# Designing a minibinder against an Actinomycetes ketosteroid isomerase-like protein

The target is a ketosteroid isomerase-like protein from Actinomycetes.

Target sequence: MRRTQTMPASSPEEIPGMIAQAFNTNDPQAMLDLFEPTGVLITPPSGKPVAGIAAVTNELMAMFQVIRSADIEMTSAVRSGDLAMTHADWKLQGVDADGTPVELAGRGTVVSRLQPDATWRIVFDDPVGV

Starting binder sequence: MIEKKYEVDGIPILVIQDGDLLKVTLGNMTITIDKKQIPNAPKKFDDPDFIDFLLSKIFPPFFKKQ

Structure prediction before any mutation:
């Protein structure tokens, strides 16, 4: 049974905080639900795009195995019609498979689109794109 | 301070050892690890095999030795 009780984003500016909350509650489905069905995740460190629910899910599950908490701070947002581009600084705390604590930090870009129901969903998530 | 540069599949990788911290930069992303917290730590932390191994644990391996 799908557990999708995450409120949809009502503005593009909410999306960075909702991504952080998904990591902080260990809820990869909450992050996946932010994507359009054809949405694209740019996978670090290679920059290889993966598209669609199955491929994005596989990448998110791998990230959530390592990442334990997130601090994501939006630094800018701009709209053009039904698209928005948001930039954020992110810092993640995680633990690798051997129990070694790691800290990851970077700057990312999200492009989101206004939906017919007035919510916003991710079209592109590039965690290292700036 | 020890600094090593790598390139894997067109991605520049910078490894800096600064005291107890190992900092790995991949484009606009930085990974920081306290070397004292690494179980069974290798003798040399600037060994390319160790860096490839570490990155493969966090990201699926696209990294090969140069």
């Amino acid at each position: 049974m799908r557990r999708t009780q995450t409120m949809p984003a009502s503005s593009p500016e909410e999306i960075p905080g909702m991504i952080a909350q998904a990591f902080n509650t260990n809820d990869p489905q909450a992050m996946l639900d932010l994507f359009e069905p054809t949405g694209v995740l740019i996978t670090p460190p290679s920059g290889k795009p993966v598209a669609g629910i199955a491929a994005v899910t596989n990448e998110l599950m791998a990230m959530f195995q390592v990442i334990r908490s997130a601090d994501i701070e939006m630094t800018s947002a701009v709209r053009s019609g039904d698209l928005a581009m948001t930039h954020a600084d992110w810092k993640l705390q995680g633990v690798d498979a051997d129990g070694t604590p790691v800290e990851l930090a970077g700057r990312g870009t999200v492009v989101s689109r206004l939906q017919p129901d007035a919510t916003w969903r991710i079209v592109f998530d590039d965690p290292v794109g700036v | 301070m020890i600094e090593k540069k790598y390139e894997v599949d067109g991605i520049p990788i910078l490894v800096i050892q600064d005291g107890d911290l190992l900092k790995v930069t991949l484009g606009n992303m930085t990974i920081t690890i306290d070397k004292k917290q690494i179980p069974n730590a290798p003798k040399k932390f600037d060994d390319p095999d160790f860096i490839d191994f570490l990155l493969s644990k966090i990201f699926p391996p696209f990294f090969k030795k140069q």

Every structure here, and every gain, loss or lack of change, is a computed estimate rather than a measurement.

## Trial 1: L26→H and T32→D

This pair is predicted to impair binding severely. In the parent, here the starting design, binder L26 rests against target P45, while the backbone of binder T32 hydrogen-bonds to that of target E103. The variant has no reliable placement on the target. Histidine is a more polar partner for a proline ring, and aspartate favors strands less than threonine and brings negative charge near E103. Either could be responsible.

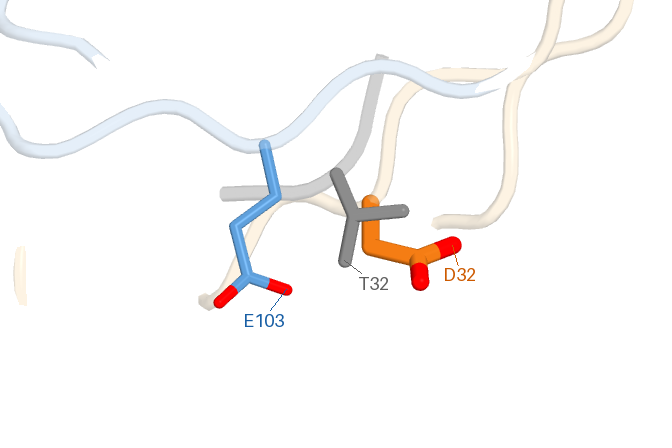
T32→D beside target E103, with the old side chain gray, the new one orange and target residues blue. Here and below, any dashes link polar atoms that lie close in one sampled model; the description keeps to bonds found in a majority of the models.

## Trial 2: M29→Q

The variant underperforms in silico by a wide margin. Binder M29 packs against target P44, W90 and V128, and with glutamine there the model finds no dependable binding mode. The two side chains are similar in length, so the likely problem is polarity: an amide needs hydrogen-bond partners that this hydrophobic patch is poorly equipped to supply.

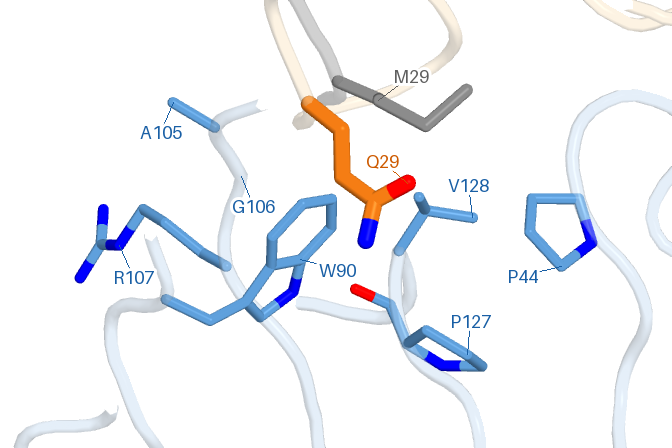
M29→Q laid onto the parent's pose, near target P44, W90 and V128.

## Trial 3: N28→I, T30→I, P39→Y and F59→W

Together these replacements are expected to hurt greatly. In the parent binder, N28 touches target V128 and hydrogen-bonds to its backbone, T30 pairs backbone to backbone with target A105, P39 grazes target D98 and T100, and F59 lies against target P45 and L104. The variant's position is uncertain. Added bulk may crowd the interface, but the failure cannot be traced to one replacement.

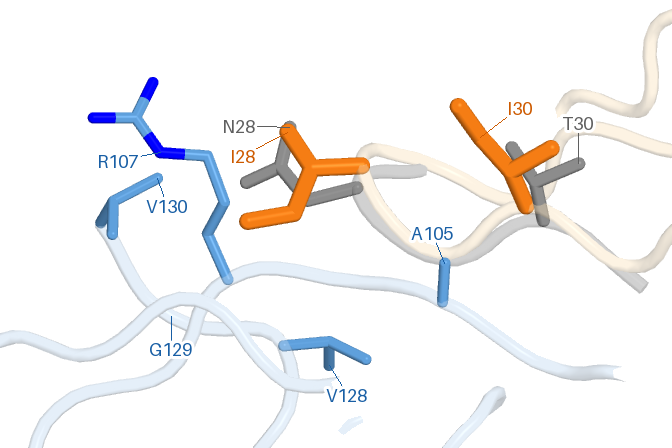
N28→I and T30→I near target A105, R107 and V128.

## Trial 4: M29→K and I31→E

This design is far inferior by the score. Binder M29 and I31 lie on the same face of the fourth strand, the first against target P44, W90 and V128 and the second against target L104. No convincing complex emerges once both are charged. Burying charge against nonpolar groups is costly, which fits the result for M29→Q, although the share due to I31→E is unknown.

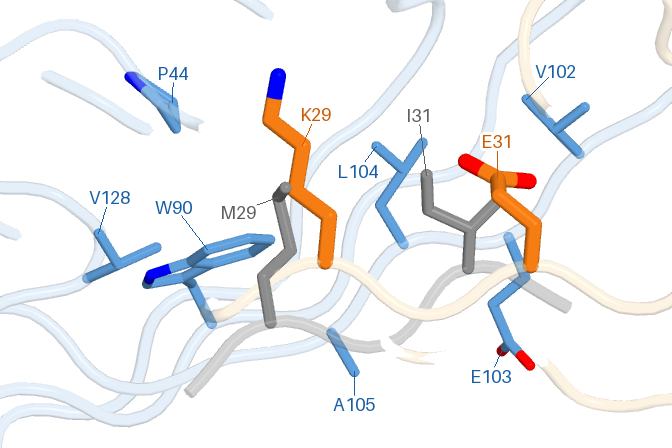
M29→K and I31→E laid onto the parent's pose, near target P44, W90, L104 and V128.

## Trial 5: I11→H, N28→W, I33→L and I58→E

The combination is predicted to impair binding. In the parent binder, I11 meets target P45 and S46, N28 meets target V128, and I33 meets target V102. Binder I58, in the helix, lightly brushes target V66, V102 and L104. The variant cannot be placed reliably. A glutamate facing those hydrophobic residues is one plausible cause, and a large tryptophan in the loop at 28 is another.

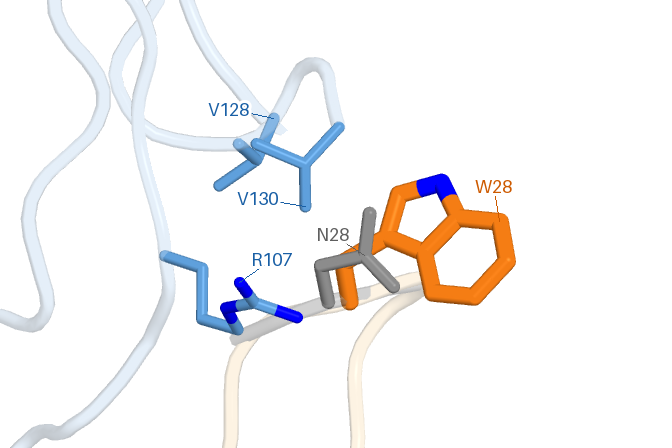
N28→W near target R107, V128 and V130.

## Trial 6: T30→I, I33→Q, K57→P and F62→P

These replacements leave the design far inferior by the score, with no trustworthy pose. The parent binder has T30 paired with target A105, I33 against target V102, K57 in a salt bridge with target D98, and F62 just reaching target S46. Proline at 57 removes the positive charge and may distort the helix, while glutamine at 33 sets a polar group beside a valine. These effects cannot be separated from the other changes.

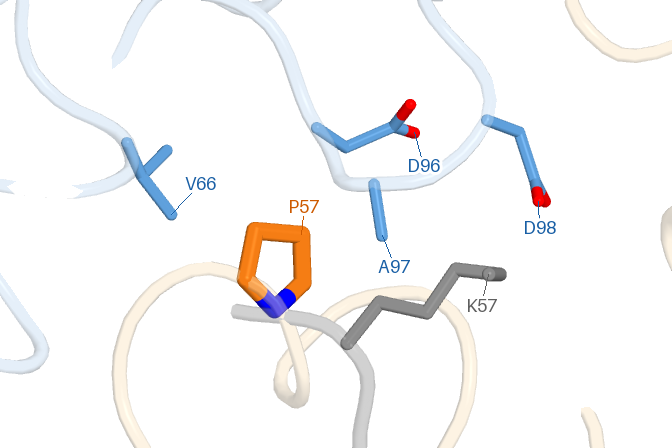
K57→P near target V66, D96, A97 and D98.

## Trial 7: L26→I, K57→A, I58→L and F62→Y

The variant underperforms in silico, and its binding mode is unresolved. Three replacements are conservative, affecting binder L26 against target P45 and the light contacts of binder I58 and F62. Alanine at 57, however, cannot form the salt bridge to target D98. That loss is a reasonable suspect, though altered shape elsewhere may also matter.

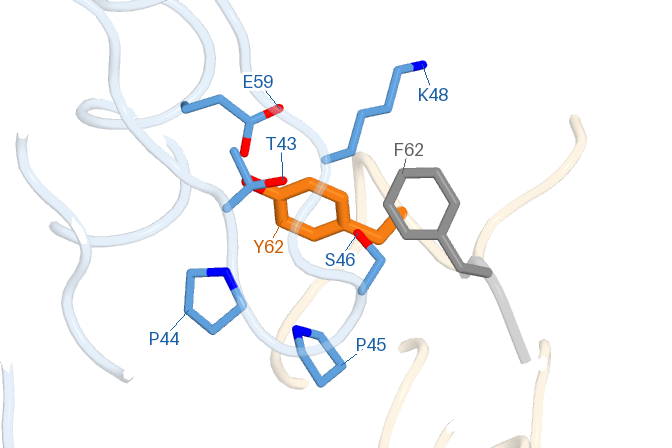
F62→Y laid onto the parent's pose, near target P44, P45, S46 and K48.

## Trial 8: F63→E

Predicted binding is essentially unchanged, so the parent stays. Binder F63 packs against target P45, whereas glutamate makes no lasting contact. Meanwhile binder N28 trades its packing on target V128 for a backbone hydrogen bond with target R107, and binder Q37 gains a backbone hydrogen bond to target T100. The phenylalanine appears dispensable, perhaps because these adjustments compensate.

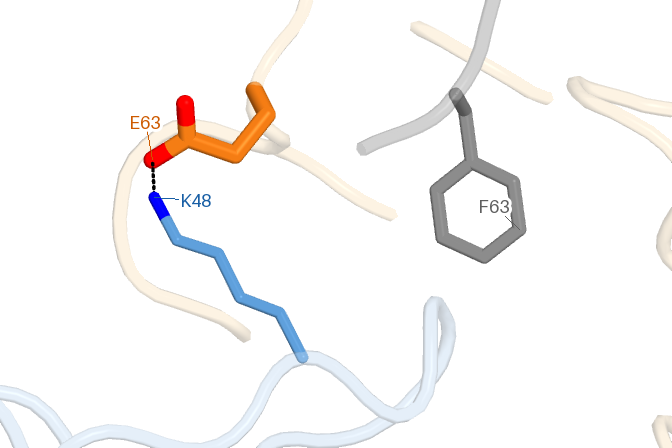
F63→E near target K48, with the old binder laid onto the new pose.

## Trial 9: N28→G, T30→V, I33→V and L54→V

This set is predicted to improve binding and becomes the parent. Binder G28 gives up the asparagine's hydrogen bond to target V128 and only skims target A105, G106 and V128. Binder V30 retains the backbone bond to target A105, and binder V33 still packs against target V102. Binder position 54 has no persistent target contact before or after.

The contacts do not explain the gain. Glycine may ease the turn into the fourth strand, and valine suits strand geometry, but no replacement is tested alone.

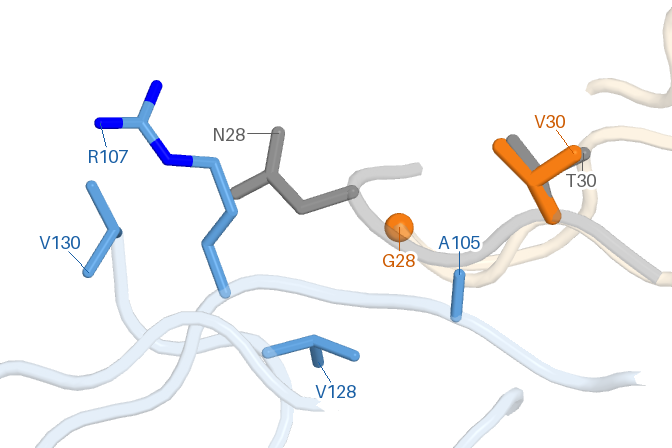
N28→G and T30→V near target A105, R107 and V128.

## Trial 10: F62→I

The variant is level with the parent by the score and is not kept. Binder F62 has no stable target contact in this parent, while isoleucine reaches target P45. An additional contact evidently need not improve a design.

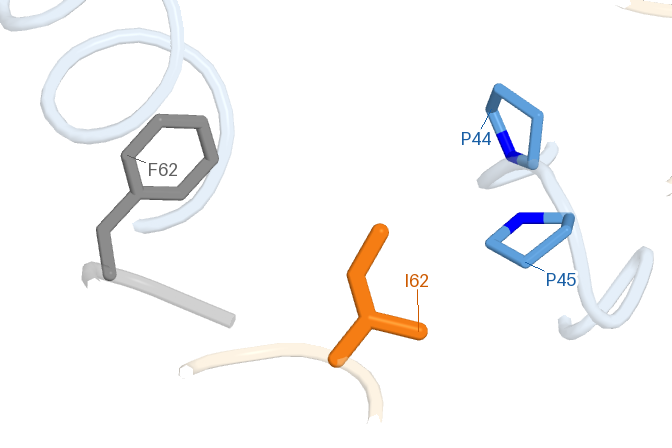
F62→I near target P44 and P45, with the old binder laid onto the new pose.

## Trial 11: F59→Y

This replacement is expected neither to help nor to hurt, and the parent stands. Binder F59 makes no consistent target contact in this parent, whereas tyrosine settles against target P45. Aromatic rings pair well with proline, but the contact brings no net predicted benefit.

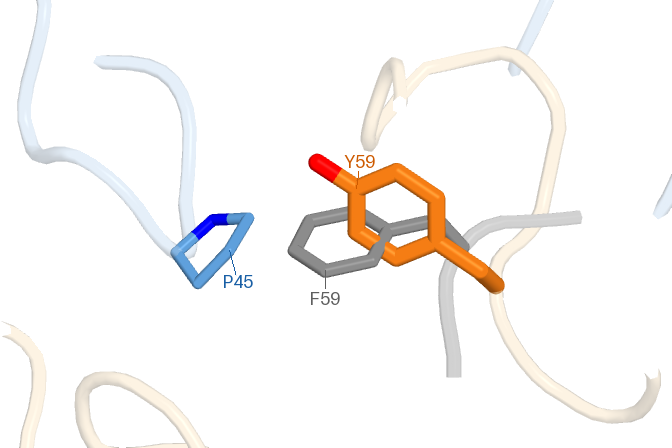
F59→Y beside target P45.

## Trial 12: Q37→G and F59→V

The pair is expected to hurt badly, and no credible pose remains. Glycine removes the side chain of binder Q37, which rests on target P101, and makes its loop more flexible. Binder F59 has no regular target contact to lose, but its ring may support the binder's own fold, a role tyrosine could fill better than valine. Either explanation is possible.

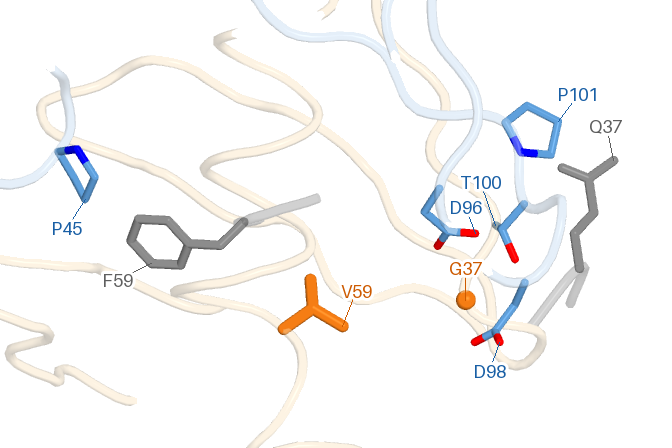
Q37→G and F59→V laid onto the parent's pose, near target P45, T100 and P101.

## Trial 13: F63→Y

In silico the variant performs on a par with the parent, which is retained. Binder F63 is not consistently on the target in this parent, and tyrosine only brushes target P45. Together with the earlier glutamate result, this suggests a tolerant position.

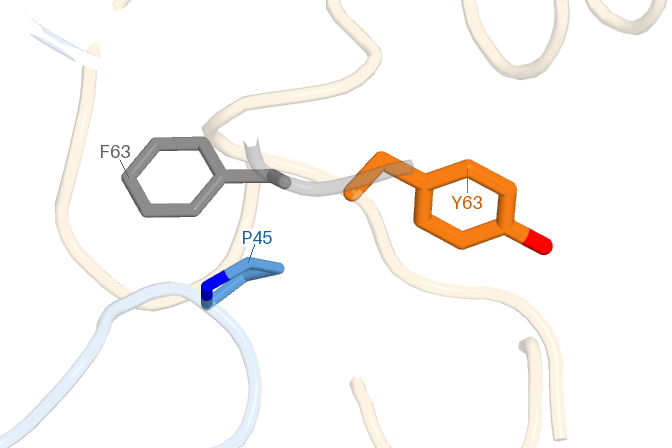
F63→Y near target P45, with the old binder laid onto the new pose.

## Trial 14: I11→L

Predicted binding hardly moves, and the replacement is not carried forward. Binder I11, in the second strand, touches target P45 and S46, while leucine keeps only P45. Either aliphatic shape seems adequate beside this target loop.

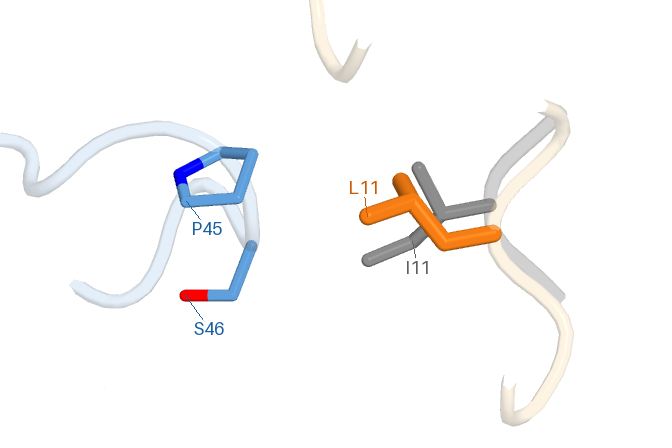
I11→L beside target P45 and S46.

## Trial 15: L26→V and F62→D

The variant outperforms the parent in silico and takes its place. Binder V26 preserves the packing against target P45 with a smaller side chain. Binder D62, like the phenylalanine before it, has no sustained target contact. Elsewhere, binder P39 comes to rest on target G99 and T100, while binder I11 leaves target P45 and binder V33 leaves target V102.

The binder may be seated slightly differently, and aspartate may suit a solvent-facing loop. Neither replacement can be credited alone.

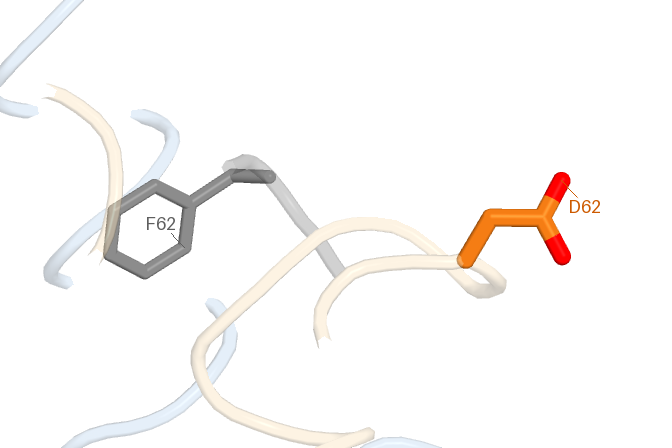
F62→D with the old binder laid onto the new pose and no target residue close enough to be drawn.

## Trial 16: P39→K

Lysine here is expected to hurt, so proline stays. Binder P39 packs against target G99 and T100, and lysine holds no contact in its place. Binder V33 regains target V102, but that does not offset the loss. Proline probably offers both a compact packing surface and a stiffer loop.

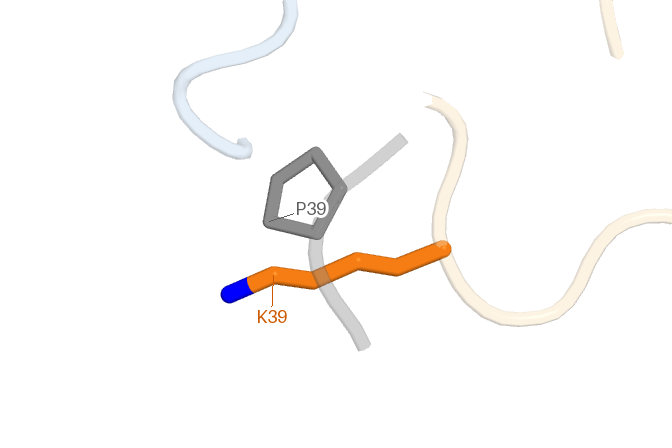
P39→K with the old binder laid onto the new pose and no target residue close enough to be drawn.

## Trial 17: V30→E

The two designs are equivalent by the score, and valine is retained. Binder E30 makes the same backbone hydrogen bond with target A105 as V30. Strand side chains alternate in direction, so position 30 should face away from the surface that binder M29 and I31 engage. That may be why it accepts a charge.

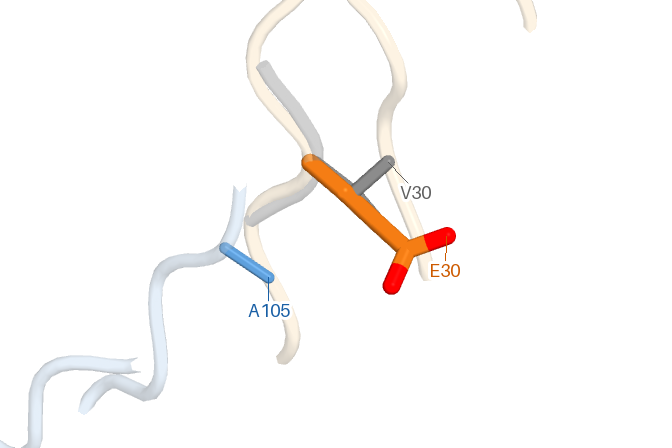
V30→E beside target A105.

## Trial 18: V24→I

The replacement is predicted to improve binding and is carried forward. Binder position 24, in the third strand, has no steady contact with the target as either residue. Elsewhere, binder V33 returns to target V102, and binder K57 packs on target A97 and forms a backbone hydrogen bond with it. K57 also loses a salt bridge to target D96, and binder P39 leaves target G99 and T100. The effect seems indirect, perhaps because the extra carbon adjusts packing inside the binder.

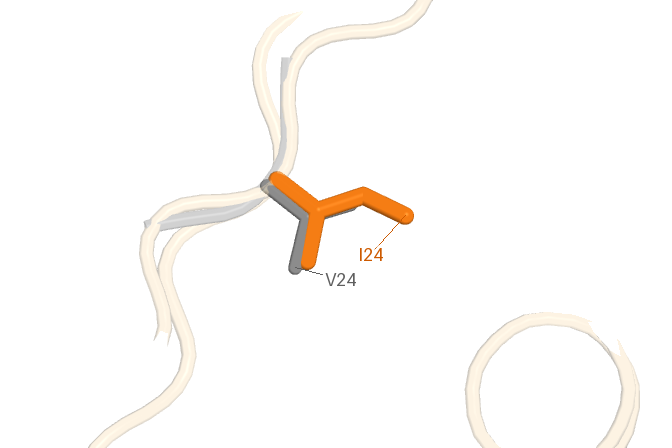
V24→I, with no target residue close enough to be drawn.

## The resulting design

The best design comes from trial 18 and carries V24→I, L26→V, N28→G, T30→V, I33→V, L54→V and F62→D. It is far superior to the starting design by the score, and its interface is modelled with confidence.

Final binder sequence: MIEKKYEVDGIPILVIQDGDLLKITVGGMVITVDKKQIPNAPKKFDDPDFIDFVLSKIFPPDFKKQ

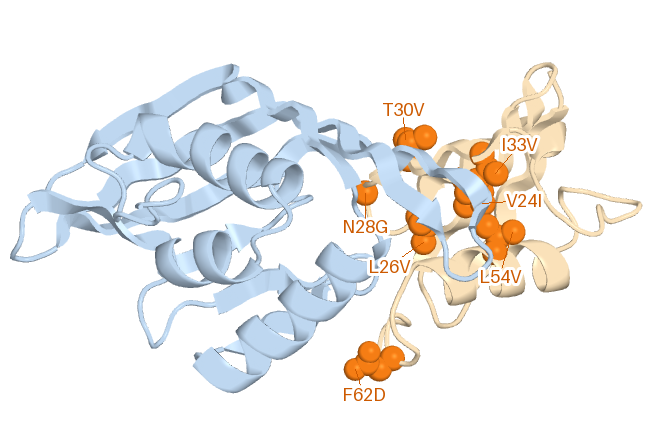
The whole final complex, with the target pale blue, the binder pale orange and side chains that differ from the start as orange spheres.

## What this target wants from a binder

The predictions favor a binder strand paired with the target's, with the backbones of binder 30 and 32 bonded to target A105 and E103. Position 30 accepts valine or glutamate about equally. The alternating side chains are best kept hydrophobic: binder M29 against target P44, W90 and V128, binder I31 against target L104, and binder V33, joined by I58, against target V102. The evidence is clearest at 29, where a single polar replacement causes a large predicted loss.

Around target P45 and S46, the modelled complex uses aliphatic residues at binder 11 and 26 and aromatic rings at 59 and 63. Binder positions 62 and 63 are tolerant, and further contacts with P45 bring no predicted gain. On the other flank, the predictions favor keeping binder Q37 against target P101, proline at binder 39, and a positive charge at binder 57 for target D98. Glycine at 28 and isoleucine at 24 probably contribute by shaping the binder itself.

The predictions argue against a polar or charged side chain at binder 29 and against lysine at 39. More tentatively, since these changes occur only in combinations, they disfavor charge at 31, 32 or 58, bulky residues at 28, loss of the lysine at 57, and trimming the side chains at 37 and 59.